Target, a DUF3303 domain-containing protein from Chloroflexota: MLFHVTTQHSWETCRGRMREGLDPHSQPPSEMYRWVEGNNDVKVLCAWEHPSAQRYYAIVEADEYESVVELFNPRMRLMWVGDIDILPVDDIVSRRKDSGDWGQ

Starting nanobody binder, numbered sequentially like the target: QVQLQESGGGLVQPGGSLTLSCAASGYTDSIKAMGWFRQAPGKENEGVAAIFSGSGSTTYADSVKGRFTISRDNAKDTVYLRMNSLKPEDTAIYYCASLVEIDRPYRLTTYWGQGTQVTVSS

Folding the sequences together gives this model.
Amino acid sequence: MLFHVTTQHSWETCRGRMREGLDPHSQPPSEMYRWVEGNNDVKVLCAWEHPSAQRYYAIVEADEYESVVELFNPRMRLMWVGDIDILPVDDIVSRRKDSGDWGQ
Amino acid sequence: QVQLQESGGGLVQPGGSLTLSCAASGYTDSIKAMGWFRQAPGKENEGVAAIFSGSGSTTYADSVKGRFTISRDNAKDTVYLRMNSLKPEDTAIYYCASLVEIDRPYRLTTYWGQGTQVTVSS
């Protein structure tokens, strides 16, 4: 299954005293973006960030929604600082191509 | 919404042990994970440990692996952090956090406790 993942840093869940420590750009370089490597259960197909809005966007592949939830863990600590949307999606570009209707 | 209440912090000598507790209340059926974060004076916040409701799988920061254990009492919606072989660098405010699925399909947010102080000093 494909999932669209969006994360948004939220001031309401990170009281001011904790916000700076949870900024993704305050992490050591070796820990930055570790989540894009995925794991045995989750393949991250593509990922983007909007640094000034503190948003991340990804398309991931996994068999189960719970596997995608478990990608967000203490080593990925920036993902626990706000809202996370994980929605099952279909690849409609591939669907259009596979149907033979592309360019018609 | 979920409310979290930590307890079990205190003063301990190096090499000692403590167990932290975090009791969750409110819409606890929507909790997908619970975990611990900590912040030491002059340092960045650090995720410590988490346990996932579905799989029961656990994860730990490298700095605490082998010394700390997270566990869950599902009947009480309570998680525990057993901290062994404590070091001065473990001194921090420890915050319980919960990753909760909220009103929209597949939307997750994080709720935080108020924190409990752990001090490791000789």

All structures and binding effects described here are computed, and none has been measured.

## Position 59

What does p.Thr59Tyr, in the binder's CDR2, do to the starting design?

Prediction: Binding is stronger, and this variant becomes the template. Thr59 rests against target Asn73, whereas tyrosine also reaches Pro74 and Arg75 in the adjoining helix. The broad ring probably covers enough extra surface to outweigh the loss of a salt bridge between binder Asp62 and target Arg75.

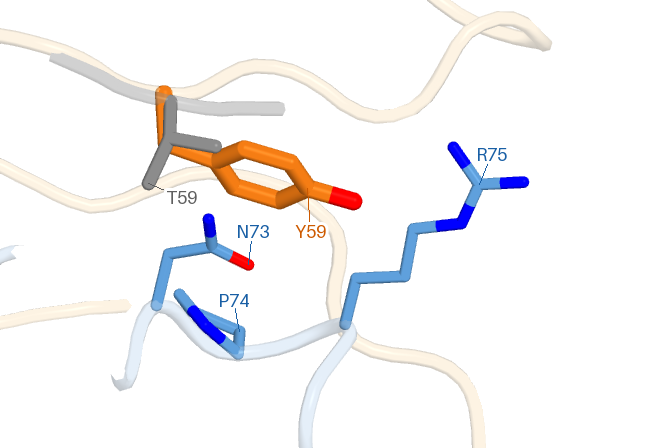
The p.Thr59Tyr site with target Asn73, Pro74 and Arg75, showing the old side chain in gray, the new one in orange and target residues in blue. Each close-up shows one of several predicted models, with close polar atoms joined by dashes; some don't hold up in repeat predictions, and the text doesn't count them.

## Positions 52 and 57

How do p.Phe52Gly and p.Ser57Phe fare together in CDR2?

Prediction: The calculation strongly disfavors the pair, and the template stays. Phe52 lies against target Val69, Glu70 and Asn73, while Ser57 only grazes Glu70. The variant cannot be placed on the target with confidence, so its contacts are unknown. Removing the ring at 52 may be costly, but added bulk at 57 could also contribute.

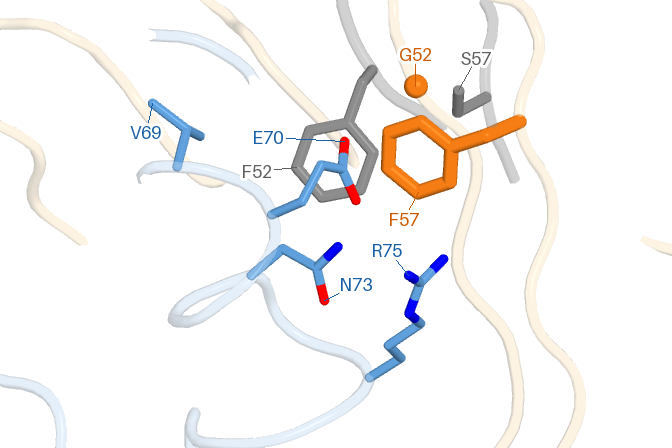
Mutations p.Phe52Gly and p.Ser57Phe with target Val69, Glu70, Asn73 and Arg75.

## Position 109

What follows from p.Thr109Arg in CDR3?

Prediction: This mutation is favored and joins the template. Threonine hydrogen-bonds to Asp83 on a target strand, while arginine lies against that residue and forms a salt bridge with it. A long, positive side chain appears to suit this acidic spot, even though binder Ala33 loses contact with target Trp80.

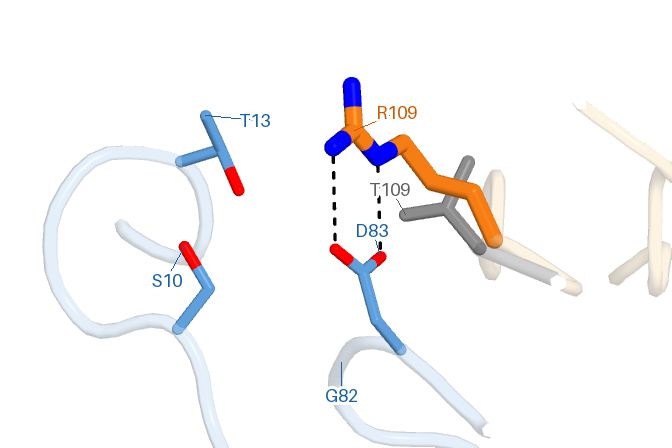
Mutation p.Thr109Arg with target Ser10, Thr13, Gly82 and Asp83.

## Position 98

What is the effect of p.Ser98Asp in CDR3?

Prediction: Binding is much weaker, so serine stays. Ser98 only brushes target Trp80, and aspartate finds no lasting partner on the target. Binder Lys32 gains a salt bridge to target Glu66, but hydrogen bonds are lost from binder Ser57 to target Glu70 and between the backbones of binder Thr110 and target Gly82. An unpaired charge here may unsettle how the loops sit.

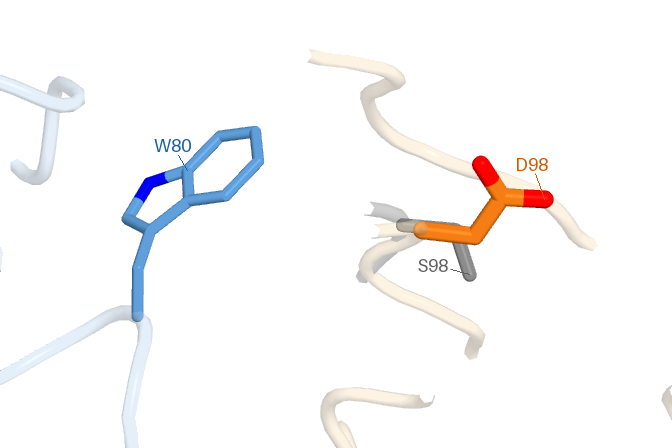
Mutation p.Ser98Asp with target Trp80.

## Position 108

How does the calculation treat p.Leu108His in CDR3?

Prediction: It disfavors the mutation, and leucine is kept. Leu108 touches target Val69 and pairs its backbone with target Ile84. Histidine keeps that pairing and leaves Val69, instead contacting target Tyr65 and Ile86 and adding hydrogen bonds to Tyr65 and the Ile84 backbone. Meanwhile, binder Thr110 loses its hydrogen bonds to target Gly82. This largely hydrophobic patch seems to suit leucine better than a polar ring.

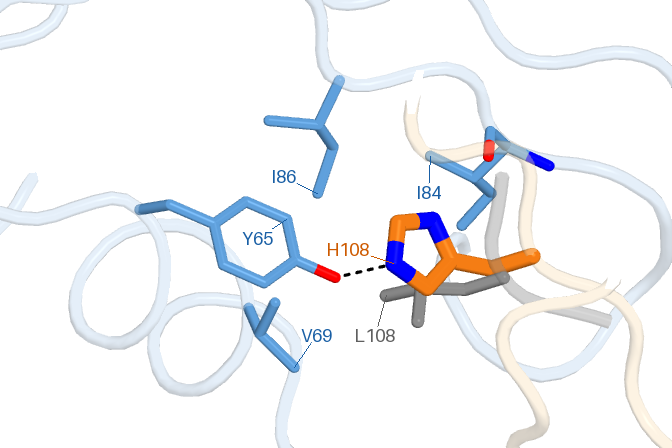
Mutation p.Leu108His with target Tyr65, Val69, Ile84 and Ile86.

## Position 106

What happens when p.Tyr106Phe removes a hydroxyl from CDR3?

Prediction: Binding is about the same, and the template keeps tyrosine. The ring's contacts move from target Tyr65 and Pro88 to Leu87 and Pro88, while the backbone hydrogen bond to target Ile86 persists. The hydroxyl therefore appears to contribute little.

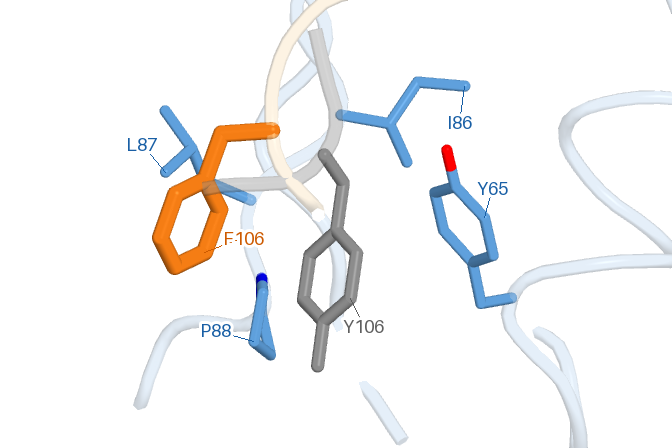
Mutation p.Tyr106Phe with target Tyr65, Ile86, Leu87 and Pro88.

## Position 101

How does p.Glu101Phe in CDR3 compare with the template?

Prediction: Weaker binding results, and the mutation is dropped. Glu101 hydrogen-bonds to target Tyr65, which phenylalanine hardly reaches. The ring probably gives up a polar contact without finding a surface to cover, and a new salt bridge between binder Arg107 and target Asp83 does not make up the difference.

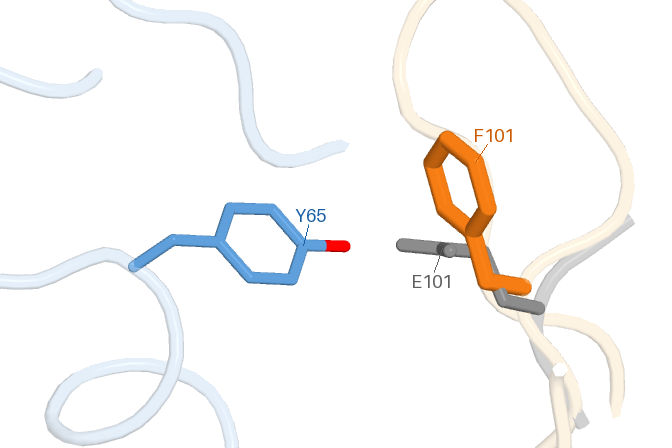
Mutation p.Glu101Phe with target Tyr65.

## Positions 99 and 107

What comes of combining p.Leu99Pro and p.Arg107His in CDR3?

Prediction: The calculation favors the pair, and both enter the template. Leu99 contacts target Trp80, while proline contacts Met79 as well and may stiffen the loop. His107 stays against target Asp83 and Asp85, exchanging arginine's salt bridge to Asp85 for a hydrogen bond to Asp83. Binder Ala33 and Ala50 also gain contact with target Trp80, though binder Glu101 loses its bond to target Tyr65. A closer fit around Trp80 is a plausible explanation, but neither mutation is tested alone.

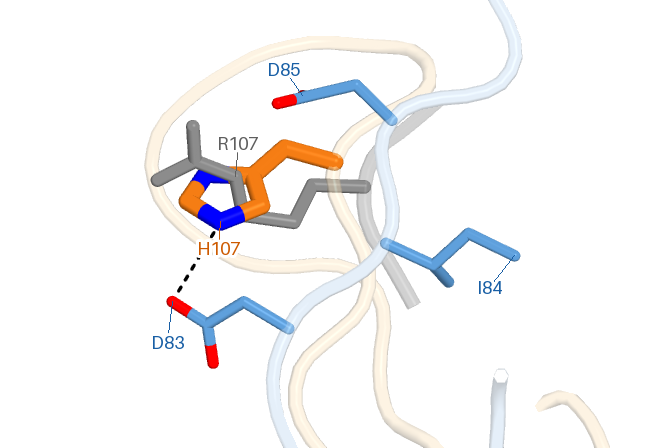
Mutation p.Arg107His with target Asp83, Ile84 and Asp85.

## Positions 34 and 102

What do p.Met34Ile in CDR1 and p.Ile102Thr in CDR3 do together?

Prediction: Binding strengthens, and this variant is the new template. Residue 34 is only marginally in touch with target Trp80 before and after, and residue 102 has no persistent target contact in either form. Elsewhere, binder Leu108 gains contact with target Val69, while binder Tyr106 loses side-chain contact with target Ile86. These shifts do not clearly explain the gain or say which mutation causes it.

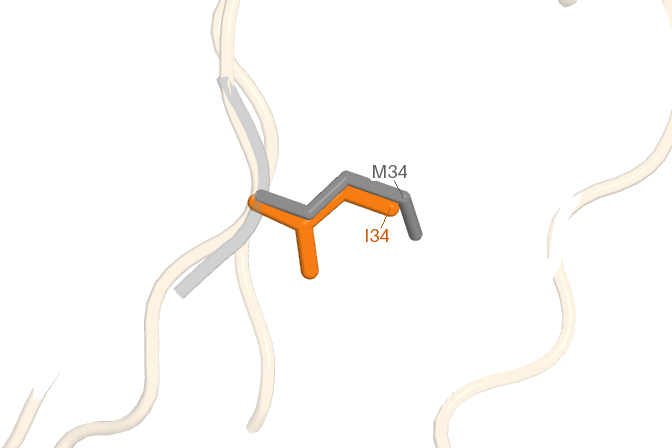
Mutation p.Met34Ile, with no target residue near enough to draw.

## Position 35

What does p.Gly35Lys, at the end of CDR1, change?

Prediction: The mutation is heavily disfavored, and glycine remains. Gly35 sits just at the edge of contact with target Trp80. Lysine hydrogen-bonds to target Asn73 and the backbones of Pro74 and Arg77, and lies against Leu78. However, the binder shifts position, parting its Ala33 from target Trp80 and its Phe37 from target Pro74. There is probably too little room for a long side chain in the original arrangement.

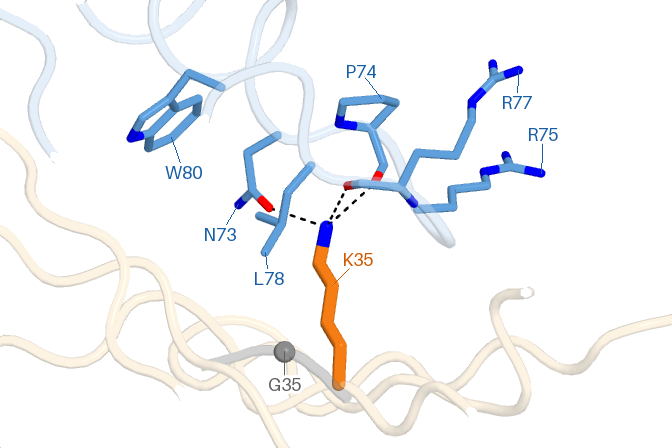
Mutation p.Gly35Lys with target Asn73, Pro74, Arg75, Arg77, Leu78 and Trp80.

## Positions 29 and 57

How do p.Asp29Gly in CDR1 and p.Ser57Lys in CDR2 affect the design?

Prediction: Binding changes little, and neither is adopted. Residue 29 has no stable target contact either way. Lys57 replaces serine's hydrogen bond to target Glu70 with salt bridges to Glu70 and Asp41. The cost of stripping water from the charges and ordering a flexible lysine may cancel their attraction.

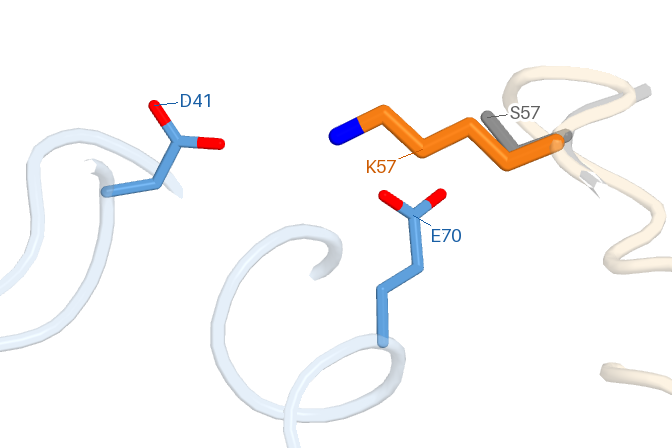
Mutation p.Ser57Lys with target Asp41 and Glu70.

## Positions 52 and 109

What is the outcome of p.Phe52Met in CDR2 with p.Arg109His in CDR3?

Prediction: Binding weakens greatly, and the template is retained. Methionine keeps target Glu70 and reaches Met79, but gives up phenylalanine's contacts with Val69 and Asn73. His109 hydrogen-bonds to target Asp83, without arginine's salt bridge or its contact with target Thr13. Binder Thr110 and Tyr111 also lose hold of that threonine. Either the missing phenyl ring or the missing charge could account for the drop.

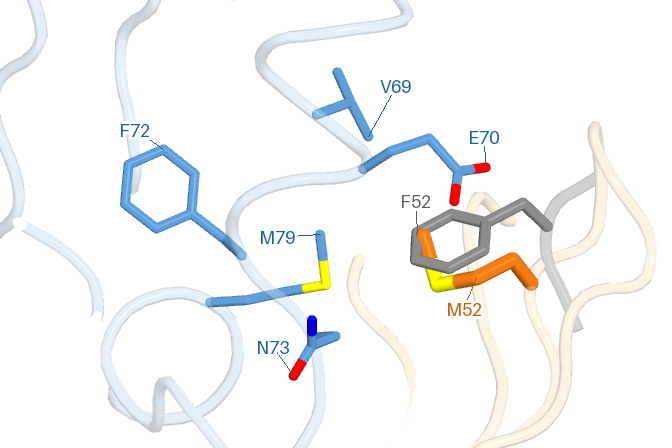
Mutation p.Phe52Met with target Val69, Glu70, Phe72, Asn73 and Met79.

## Position 32

What does p.Lys32His do in CDR1?

Prediction: The calculation is indifferent, so lysine stays. Lys32 forms a salt bridge with target Glu66, whereas histidine only skims target Tyr65 and Val69. That bridge apparently adds little, as is common for charge pairs exposed to water.

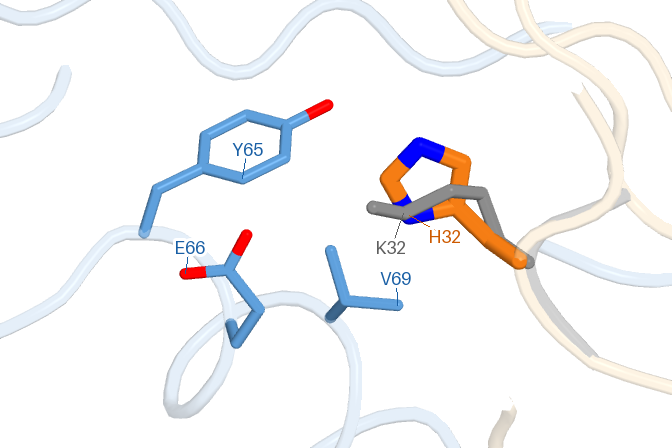
Mutation p.Lys32His with target Tyr65, Glu66 and Val69.

## Positions 32 and 57

What if p.Lys32His is paired with p.Ser57Lys?

Prediction: The pair is roughly neutral and is not carried forward. His32 now hydrogen-bonds to target Glu66 in place of lysine's salt bridge. Lys57 trades serine's hydrogen bond for salt bridges to target Asp41 and Glu70. These polar arrangements seem to be of similar worth.

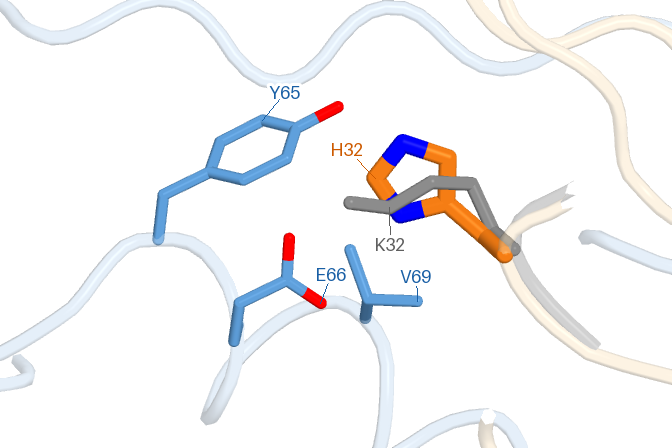
Mutation p.Lys32His, in the paired variant, with target Tyr65, Glu66 and Val69.

## Position 57

How does p.Ser57Lys behave by itself?

Prediction: Binding holds about level, and serine is kept. Lysine forms a salt bridge with target Glu70, this time without Asp41, and binder Asn45 loses contact with target Met18. As in the paired variants, a positive charge appears to serve Glu70 no better than serine's hydrogen bond.

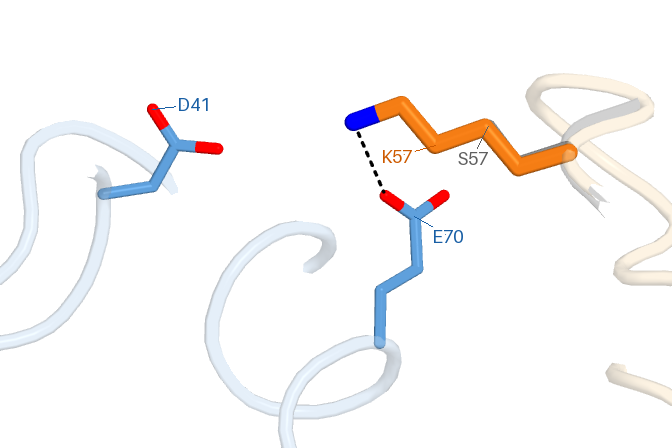
Mutation p.Ser57Lys with target Asp41 and Glu70.

## Position 29

What does p.Asp29Gly do alone?

Prediction: There is no appreciable change in binding, and aspartate remains. Neither residue holds a contact with the target, so this part of CDR1 probably has little role in the interface.

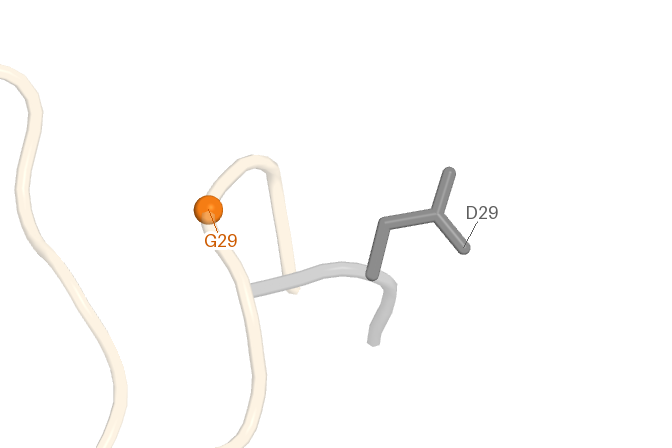
Mutation p.Asp29Gly, with the old binder overlaid on the new pose and no target residue near enough to draw.

## Position 54

How does p.Gly54Phe in CDR2 fare?

Prediction: It is neither favored nor disfavored, and the template is unchanged. Glycine has no regular target contact, while phenylalanine settles against target Glu66. Binder Lys32 loses its salt bridge to that glutamate, and binder Asn45 parts from target Met18. A hydrophobic ring likely gains little from an acidic neighbor.

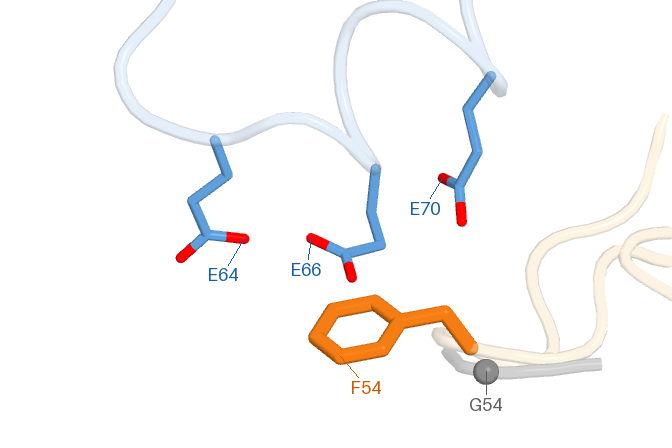
Mutation p.Gly54Phe with target Glu64, Glu66 and Glu70.

## Positions 52 and 109

What results from p.Phe52Lys together with p.Arg109Gln?

Prediction: Binding is far weaker, and both mutations are set aside. Lys52 forms a salt bridge with target Glu70 but lacks the ring's contacts with Val69 and Asn73, and binder Ser55 and Ser57 lose their hydrogen bonds to Glu70. Gln109 loses arginine's salt bridge and only grazes target Thr13, Gly82 and Asp83. Binder Glu101 also comes close to the like-charged target Glu66. Both sites appear to suffer, though their shares cannot be separated.

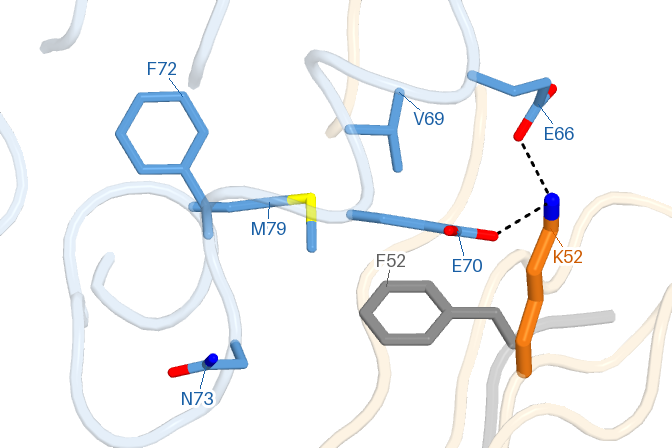
Mutation p.Phe52Lys with target Glu66, Val69, Glu70, Phe72, Asn73 and Met79.

## Position 32

What is the effect of p.Lys32Asn in CDR1?

Prediction: Binding is essentially unaltered, and lysine is retained. Asparagine gives up the salt bridge to target Glu66 and makes only glancing contact with target Tyr65 and Val69, while binder Ala33 loses touch with target Trp80. As with histidine, the result suggests that the charge at 32 is dispensable.

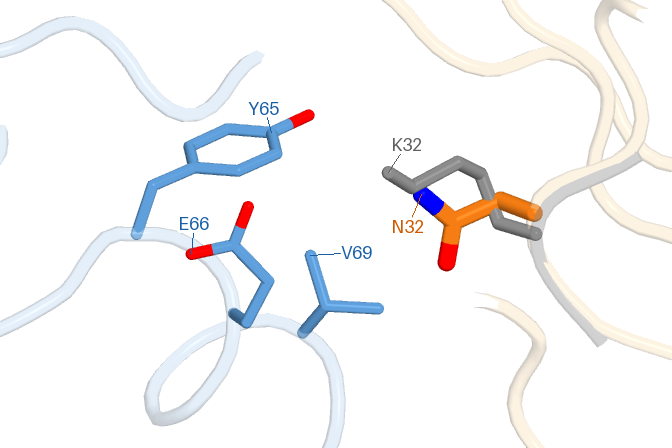
Mutation p.Lys32Asn with target Tyr65, Glu66 and Val69.

## What the predictions favor

The best design carries p.Met34Ile, p.Thr59Tyr, p.Leu99Pro, p.Ile102Thr, p.Arg107His and p.Thr109Arg. Its predicted binding is much stronger than that of the starting nanobody, and its interface is modelled with confidence.

Final sequence: QVQLQESGGGLVQPGGSLTLSCAASGYTDSIKAIGWFRQAPGKENEGVAAIFSGSGSTYYADSVKGRFTISRDNAKDTVYLRMNSLKPEDTAIYYCASPVETDRPYHLRTYWGQGTQVTVSS

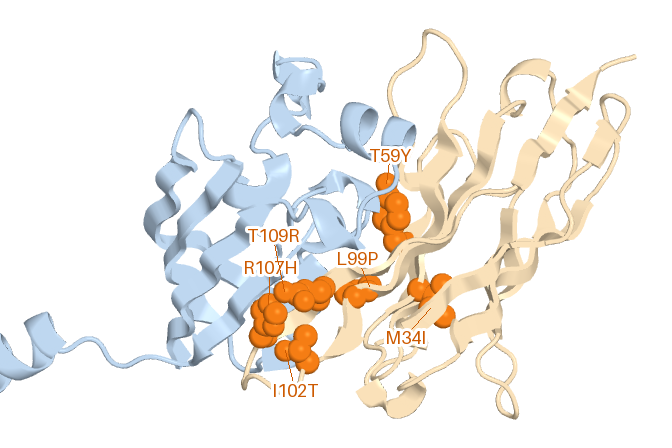
The final complex, with the target in pale blue, the binder in pale orange and side chains that differ from the start as orange spheres.

The predictions favor a close, mostly nonpolar fit around target Trp80, supplied by binder Ala33, Phe37, Ala50, Ala97, Pro99 and Thr110. Beside it, the binder's framework residues Asn45 and Trp112 cover target Met18 and Leu22.

Along the target strand from Asp83 to Pro88, they favor backbone pairing through binder residues 106 and 108, with an aromatic ring at 106 and hydrophobic leucine at 108. Binder Arg109 gives target Asp83 a positive partner. Pro99 with His107, and Ile34 with Thr102, are supported only as pairs.

In CDR2, the calculation prefers tyrosine at 59, spread over target Asn73, Pro74 and Arg75. Phe52, against target Val69, Glu70 and Asn73, looks worth keeping: every variant replacing it is strongly disfavored, although each also carries another mutation. Target Glu70 is served about equally by serine or lysine at binder position 57, and binder positions 29, 32 and 54 tolerate the changes tried without benefit.

The predictions argue against lysine in place of binder Gly35, aspartate at 98, histidine at 108 and phenylalanine at 101. New hydrogen bonds or salt bridges are no assurance of stronger predicted binding, especially when they come at the expense of the existing fit.